# Editing a minibinder against SsrA-binding protein

Target, SsrA-binding protein from Campylobacter jejuni subsp. doylei: MKIIARNKKALFDYSIIERFEAGIVLKGSEVVALRAGRANLKDSFVRIIKSEIFLLNSHISLLHTTHSFYKHEERGARKLLMHRKQIDKLLGKVSIEGYTIVALDLYFNTKNKVKATLALAKGKNLHDKRETLKKKQADLEARAAMKNYK

Starting binder: LPSNLSRKEQLGLLDYIERLIRNKARTFGESTKKVDIDEARDYVKKGDSRKLISLYYHIRRLVQSQ

Co-folded model of the target and the binder:
Amino acid sequence: MKIIARNKKALFDYSIIERFEAGIVLKGSEVVALRAGRANLKDSFVRIIKSEIFLLNSHISLLHTTHSFYKHEERGARKLLMHRKQIDKLLGKVSIEGYTIVALDLYFNTKNKVKATLALAKGKNLHDKRETLKKKQADLEARAAMKNYK
Amino acid sequence: LPSNLSRKEQLGLLDYIERLIRNKARTFGESTKKVDIDEARDYVKKGDSRKLISLYYHIRRLVQSQ
Repeated sequence: MKIIARNKKALFDYSIIERFEAGIVLKGSEVVALRAGRANLKDSFVRIIKSEIFLLNSHISLLHTTHSFYKHEERGARKLLMHRKQIDKLLGKVSIEGYTIVALDLYFNTKNKVKATLALAKGKNLHDKRETLKKKQADLEARAAMKNYK
Repeated sequence: LPSNLSRKEQLGLLDYIERLIRNKARTFGESTKKVDIDEARDYVKKGDSRKLISLYYHIRRLVQSQ
């Protein structure tokens, strides 16, 4: 088992309730980049959409050796692979307010396959005065947009 | 934001989310943009105002951090 990337910020921001292993659908250029350790999980997030689970906005670098026909999106969506029963369990849990899914790390398993460690997590301390002000501004913009919608 | 949005308000918020993603999330990969837009559309289809609002705050935070 060889760690490719860790999401240290996630461990700081969240209390981890339960961990899950998932496979990940990757292009060849992404696998080559991961073997070179060129990944960053900061600002990534996990979503379940129509019963599929995705790792979004993780960064996998384009290497200078990547051929133009095989280029990938550096922050593209990547489908995660896990048992349907586990996906359904997670969907039920994240419907409860305060719970979310985070990606903790990417690694090569003993068979040299890329896996992700996912976690059901709860935020530790996401509210402060700056966050309150940002929320108020976000609300003003949303209300204006909704009011002006034709 | 209120916890319940009218149908018109949901459509308005969806429109704004899509514009935020297209105009402000330029560093996102196109497949990430598509997944986020599809998620927002699904919440509107289901009438799930709370999840639509939660997604809005999430997208707004991400685009402001870029």

All structures and binding effects here are computed predictions, not laboratory measurements.

## Trial 1

Q: The binder's Tyr16, in helix 1, hydrogen-bonds to target Glu141 and rests against Ala142 and Ala145. What does Tyr16Arg do to binding?

A: Predicted binding weakens relative to the parent, the best design so far. No reliable pose emerges. Arginine may suit this alanine-rich surface poorly.

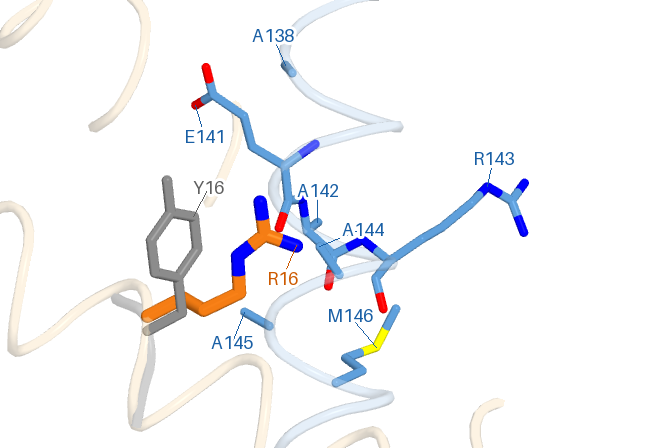
Tyr16Arg overlaid on the parent's pose near target Glu141, Ala142 and Ala145, with the old side chain gray, the new orange and target residues blue. Dashes in these pictures mark polar contacts in a single prediction; the text goes by what most predictions agree on, which may be fewer bonds.

## Trial 2

Q: Asp15, in helix 1, lies against target Tyr149. Would binding suffer with Asp15Ala?

A: No, it is predicted to improve, and the edit is kept. Alanine touches the same ring, so contacts don't explain the gain; its preference for helices may contribute.

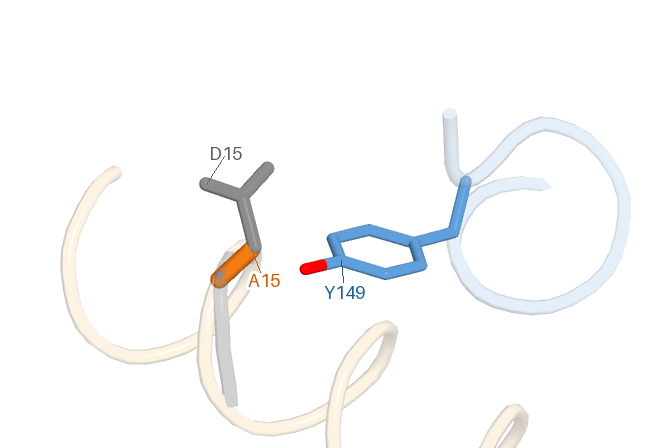
Asp15Ala beside target Tyr149.

## Trial 3

Q: Loop residue Thr27 grazes target Asn57 and Arg75. Does Thr27Asp compromise recognition?

A: No, predicted recognition is essentially unaffected, and the parent stays. Aspartate only brushes Arg75, forming no salt bridge.

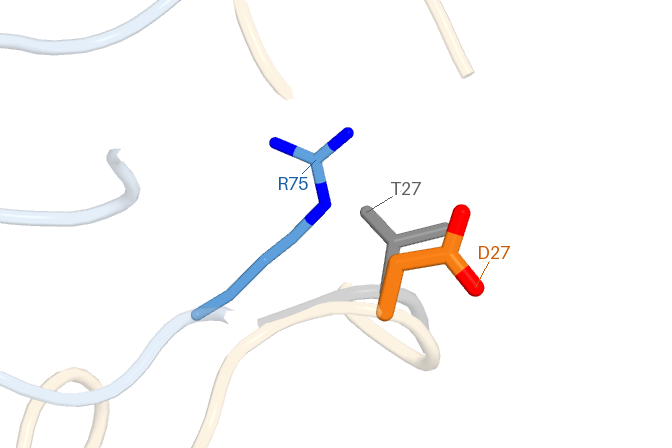
Thr27Asp near target Arg75.

## Trial 4

Q: Glu39, in helix 2, forms a salt bridge with target Arg47 and touches Ile49; Leu62, in helix 3, contacts target Phe45. What follows from Glu39Arg with Leu62Val?

A: Predicted binding weakens, and the pair is dropped. The pose is uncertain. Arginine could repel Arg47, or the shorter valine could miss Phe45.

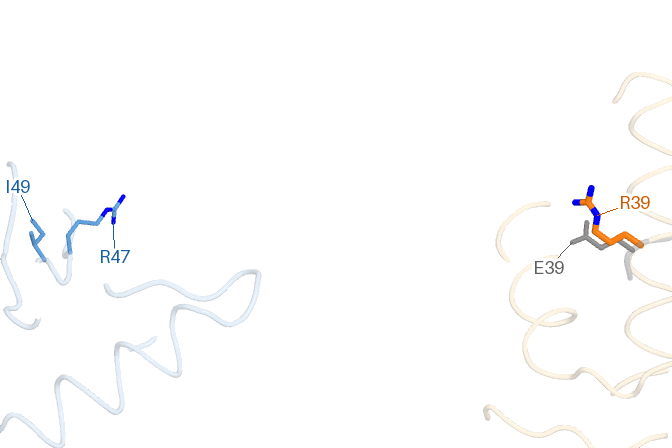
Glu39Arg beside target Arg47 and Ile49.

## Trial 5

Q: Lys8, in helix 1, touches target Tyr149; Arg60, in helix 3, contacts target Ala138 and pairs with Glu141. Would binding suffer with Lys8Tyr and Arg60Tyr?

A: Yes, heavily, in the prediction, so the parent stays. Both edits trade a positive charge for a ring, but without a dependable pose neither can be singled out.

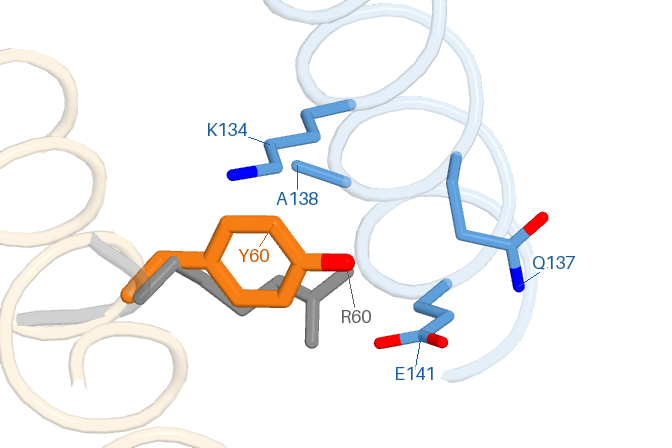
Arg60Tyr overlaid on the parent's pose near target Ala138 and Glu141.

## Trial 6

Q: Glu9 touches target Met146, and Glu30's backbone hydrogen-bonds to target Glu73. Tyr56, in helix 3, covers target Ala138 and Ala142, bonding to the former's backbone. Do Glu9Val, Glu30Tyr and Tyr56Arg compromise recognition?

A: Yes, predicted recognition falls sharply, and all are discarded. With changes in all three helices and no trustworthy pose, the cause is unresolved.

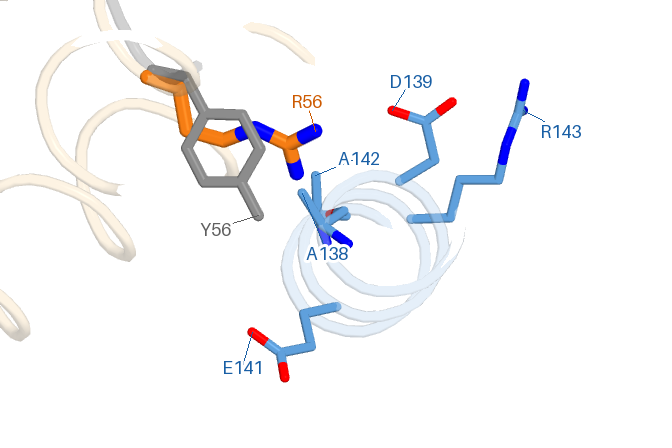
Tyr56Arg overlaid on the parent's pose near target Ala138 and Ala142.

## Trial 7

Q: Gly12, in helix 1, skims target Ala145, Met146 and Tyr149; Thr27 skims target Asn57 and Arg75. What do Gly12Leu and Thr27Gln do?

A: Predicted binding becomes much weaker, and the parent stays. No clear pose forms. Since position 27 tolerated aspartate, leucine crowding the target helix seems the likelier cause.

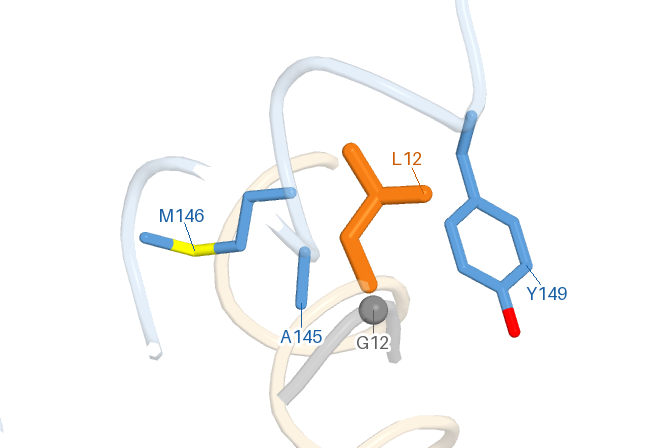
Gly12Leu facing target Ala145, Met146 and Tyr149.

## Trial 8

Q: His58, in helix 3, sits against target Phe45 and Arg47, hydrogen-bonding to the latter. Would binding suffer with His58Phe?

A: No, it is predicted to improve greatly, and this becomes the parent. Phenylalanine keeps both neighbors without the hydrogen bond, and binder Arg61 gains a salt bridge to target Glu131. A nonpolar ring probably suits Phe45 and the long arm of Arg47 better.

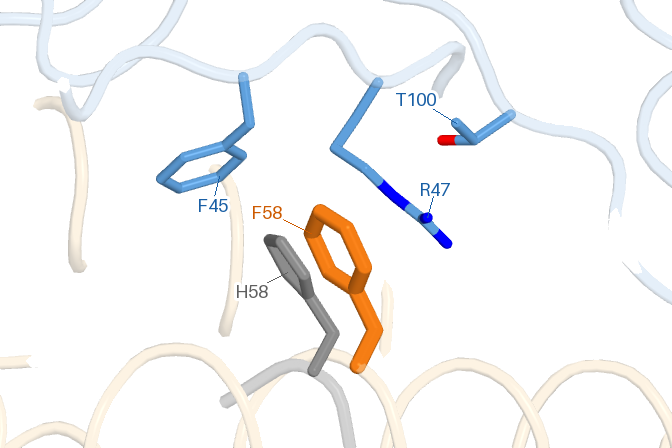
His58Phe against target Phe45 and Arg47.

## Trial 9

Q: Asp38, in helix 2, grazes target Ile49. Arg60 touches target Gln137 and Ala138 and pairs with Glu141, while Ser65 has no lasting contact. Do Asp38Glu, Arg60Tyr and Ser65Gln compromise recognition?

A: No, predicted recognition improves, and all three carry forward. Tyr60 lies along the same three residues and hydrogen-bonds to Glu141, Glu38 brushes target Ile49 and Lys50, and Gln65 stays free. The ring may add useful packing, though credit cannot be divided. This casts suspicion on Lys8Tyr in trial 5, although that parent differed.

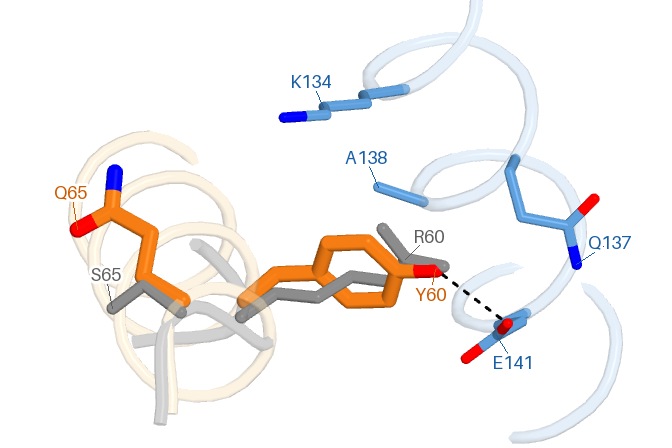
Arg60Tyr and Ser65Gln, with target Gln137, Ala138 and Glu141.

## Trial 10

Q: Ala15 touches target Tyr149, and Asp36, in helix 2, meets target Phe45. What follows from Ala15Asp with Asp36Leu?

A: Predicted binding strengthens, and both are kept. Asp15 still touches Tyr149, while Leu36 reaches target Leu56 as well as Phe45. Because the first edit undoes an earlier gain, replacing a charge on this hydrophobic patch is the likelier benefit.

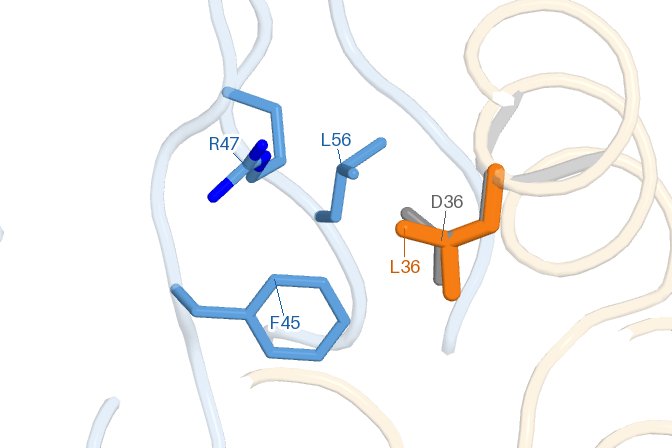
Asp36Leu beside target Phe45 and Leu56.

## Trial 11

Q: Pro2 grazes target Arg143, Leu11 touches target Tyr149, and Val35, in helix 2, nestles against target Ile49, Phe54 and Leu56. Would binding suffer with Pro2Ala, Leu11Ile and Val35Ile?

A: No, it is expected to hold steady, and the parent stays. These nonpolar swaps keep the same neighbors, so isoleucine's extra carbon at 35 apparently adds little.

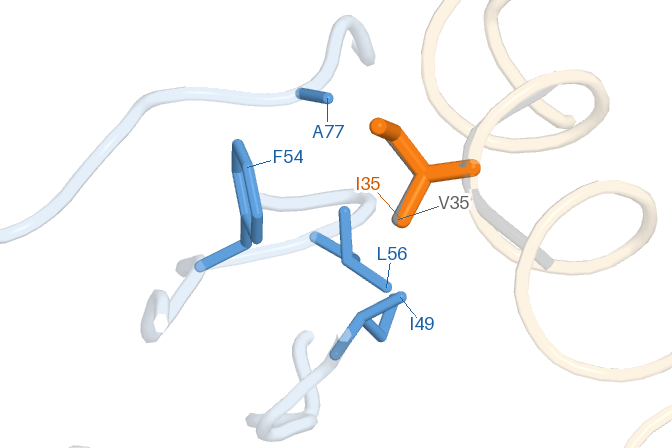
Val35Ile among target Ile49, Phe54 and Leu56.

## Trial 12

Q: Tyr43, in helix 2, lightly touches target Arg47 and Ile48. Does Tyr43Asp compromise recognition?

A: No, predicted recognition barely changes, and the parent stays. Aspartate makes no lasting contact, suggesting the ring contributes little.

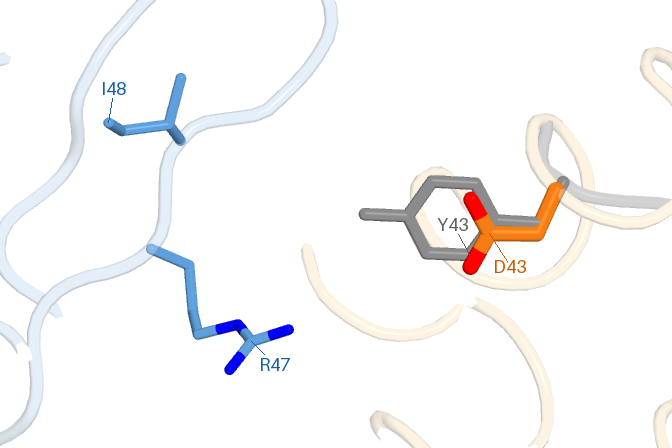
Tyr43Asp near target Arg47 and Ile48.

## Trial 13

Q: Glu39 pairs with target Arg47 and touches Ile49, Arg50 has no stable partner, and Phe58 contacts target Phe45 and Arg47. What do Glu39Asp, Arg50Ser and Phe58Tyr do?

A: Predicted binding weakens, and the set is dropped. Asp39 keeps both contacts and Ser50 makes none, but Tyr58 loses Arg47. Binder Thr32 and Val35 also lose target Gly76 and Phe54, respectively. The shorter acid or added hydroxyl may disturb the fit.

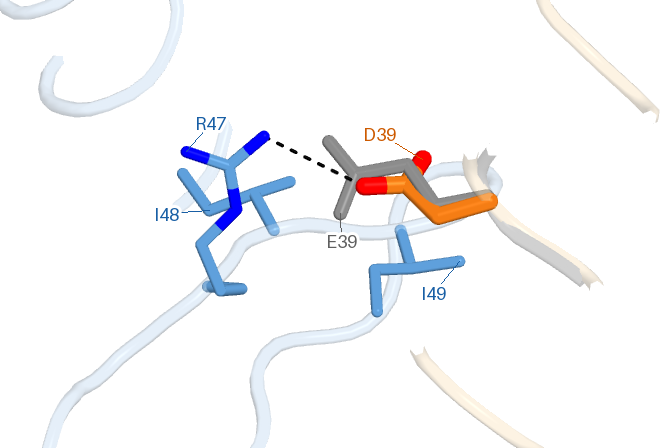
Glu39Asp beside target Arg47 and Ile49.

## Trial 14

Q: Glu39 bridges to target Arg47; Tyr57, in helix 3, spans target Lys135, Ala138 and Asp139, hydrogen-bonding to the last. Would binding suffer with Glu39Ser and Tyr57Leu?

A: Yes, it is predicted to suffer, so the parent stays. Ser39 touches only Ile49 and Leu57 only Lys135. Binder Phe58 loses Arg47, though Leu1 gains packing on Asp139. Losing the salt bridge, the ring's contacts or both plausibly explains the decline.

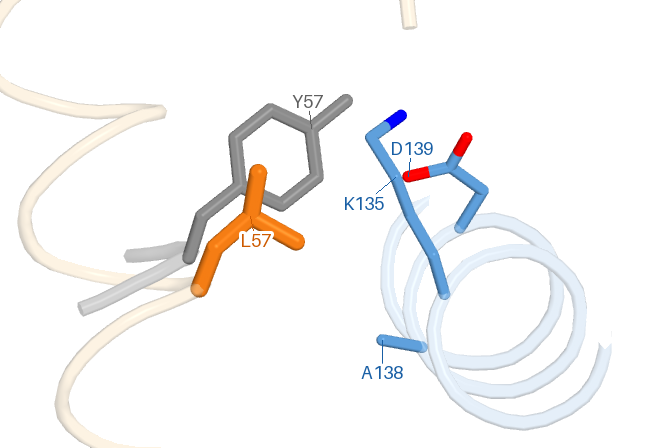
Tyr57Leu near target Lys135, Ala138 and Asp139.

## Trial 15

Q: Tyr16 contacts target Glu141 and Ala145; Ser31, in helix 2, hydrogen-bonds to target Glu73 and the Ala77 backbone. Do Tyr16Ile and Ser31His compromise recognition?

A: No, predicted recognition is about the same, and the parent stays. Ile16 keeps the packing without tyrosine's hydrogen bond, suggesting nonpolar contact matters more here. His31 loses Glu73 but keeps its Ala77 bond and touches target Gly76. The adjoining binder loop trades a backbone bond to target Arg75 for bonds to Asn57, perhaps compensating.

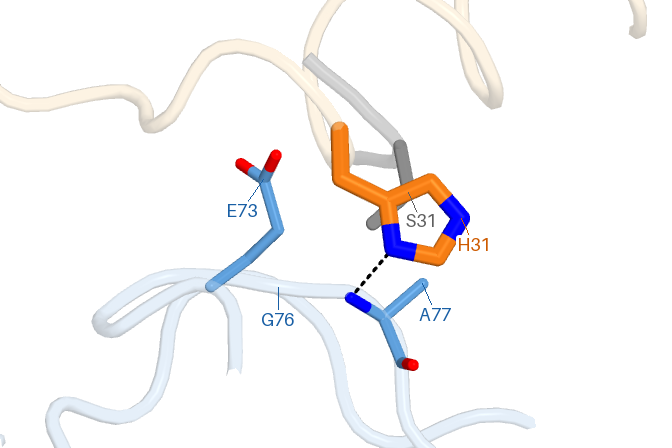
Ser31His near target Glu73, Gly76 and Ala77.

## Trial 16

Q: Tyr56 covers target Ala138 and Ala142, and Tyr57 hydrogen-bonds to target Asp139. What follows from Tyr56Lys with Tyr57Asn?

A: Predicted binding is roughly unchanged, and the parent stays. Lys56 keeps both alanine contacts and forms a salt bridge with Asp139, possibly offsetting Asn57's faint contact. Tyr57 thus looks replaceable, pointing toward Glu39Ser as the problem in trial 14.

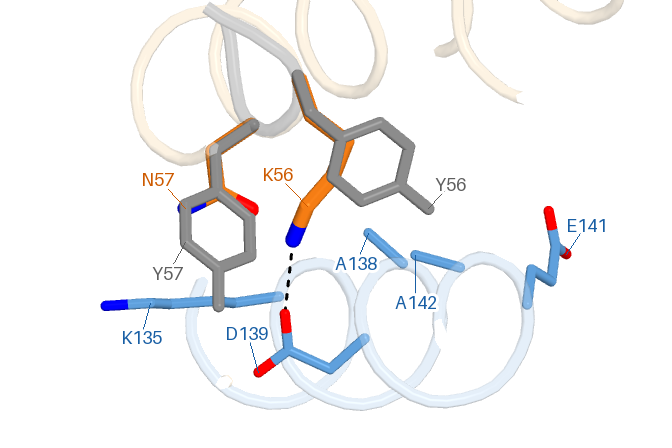
Tyr56Lys and Tyr57Asn near target Ala138, Asp139 and Ala142.

## Trial 17

Q: Leu36 contacts target Phe45 and Leu56, Glu38 now pairs with target Lys50, and Tyr60 lies along target Gln137, Ala138 and Glu141. Would binding suffer with Leu36Ile, Glu38Arg and Tyr60Asn?

A: No, it is expected to hold steady, and the parent stays. Ile36 retains only Phe45, Arg38 pairs with target Glu52 instead, and Asn60 keeps just a hydrogen bond to Glu141. The lost packing has no evident cost, so a ring at 60 seems optional.

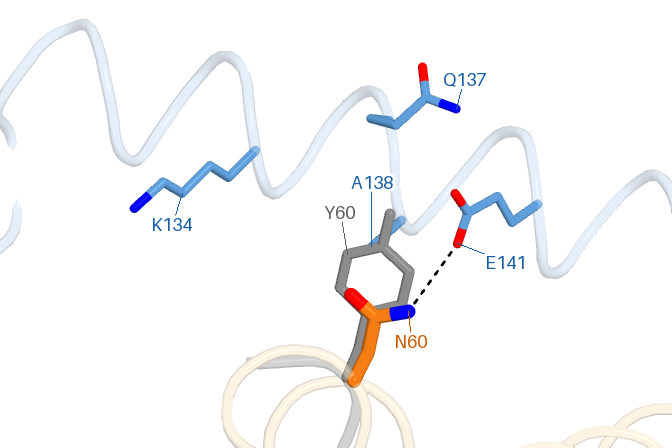
Tyr60Asn near target Gln137, Ala138 and Glu141.

## Trial 18

Q: Leu1 touches target Ala142 and Arg143, its backbone bonding to Asp139; Thr27 grazes target Asn57 and Arg75. Do Leu1Met and Thr27Asn compromise recognition?

A: No, predicted recognition is little affected, and the parent stays. Met1 loses Arg143, while Asn27 hydrogen-bonds to target Asp43 and Asn57. Binder Thr32 loses its bond to target Gly76, so gains and losses may cancel.

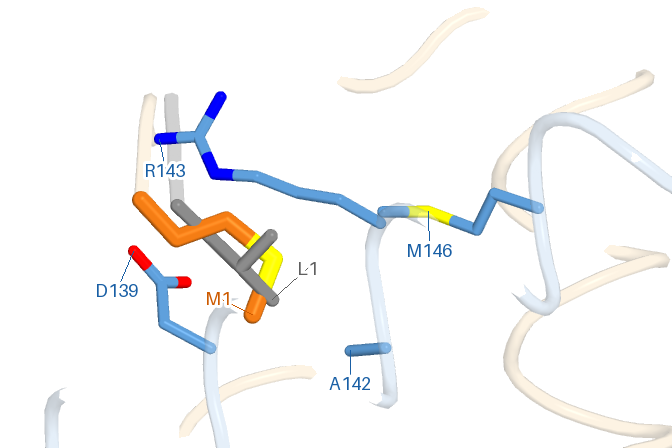
Leu1Met near target Asp139, Ala142 and Arg143.

## What this target wants

The best design comes from trial 10 and carries Asp36Leu, Asp38Glu, His58Phe, Arg60Tyr and Ser65Gln. It has a confidently modelled interface and is predicted to bind far better than the start.

Final binder: LPSNLSRKEQLGLLDYIERLIRNKARTFGESTKKVLIEEARDYVKKGDSRKLISLYYFIYRLVQQQ

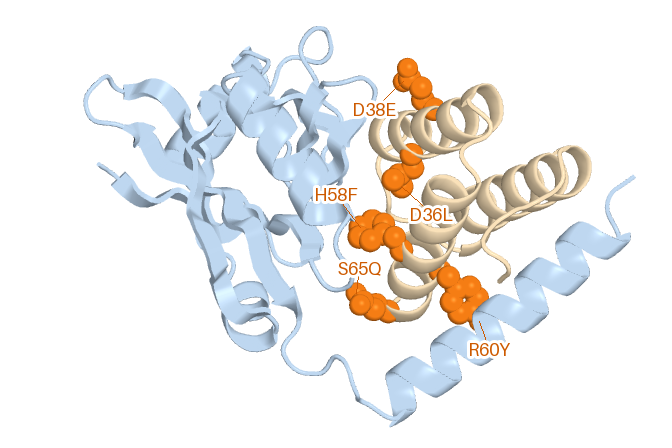
The final complex, target pale blue and binder pale orange, with side chains changed from the start as orange spheres.

On the target's strands, the predictions favor nonpolar binder residues at 35, 36, 58 and 62, covering target Phe45, Ile49, Phe54 and Leu56. Phe58 has the clearest support. They also favor Glu39 opposite target Arg47: every replacement fared worse, though always alongside other edits. Binder Gly29, Ser31 and Thr32 add hydrogen bonds to the target stretch from Glu73 to Ala77.

Along the target's helix, the predictions favor nonpolar packing at binder position 16 and a hydrogen-bond donor at 60 for target Glu141. Tyrosines at 56 and 57 fit, but lysine and asparagine together do about as well. Avoid arginine at 16 and, more tentatively, bulk at 12 and tyrosine at 8 or 58.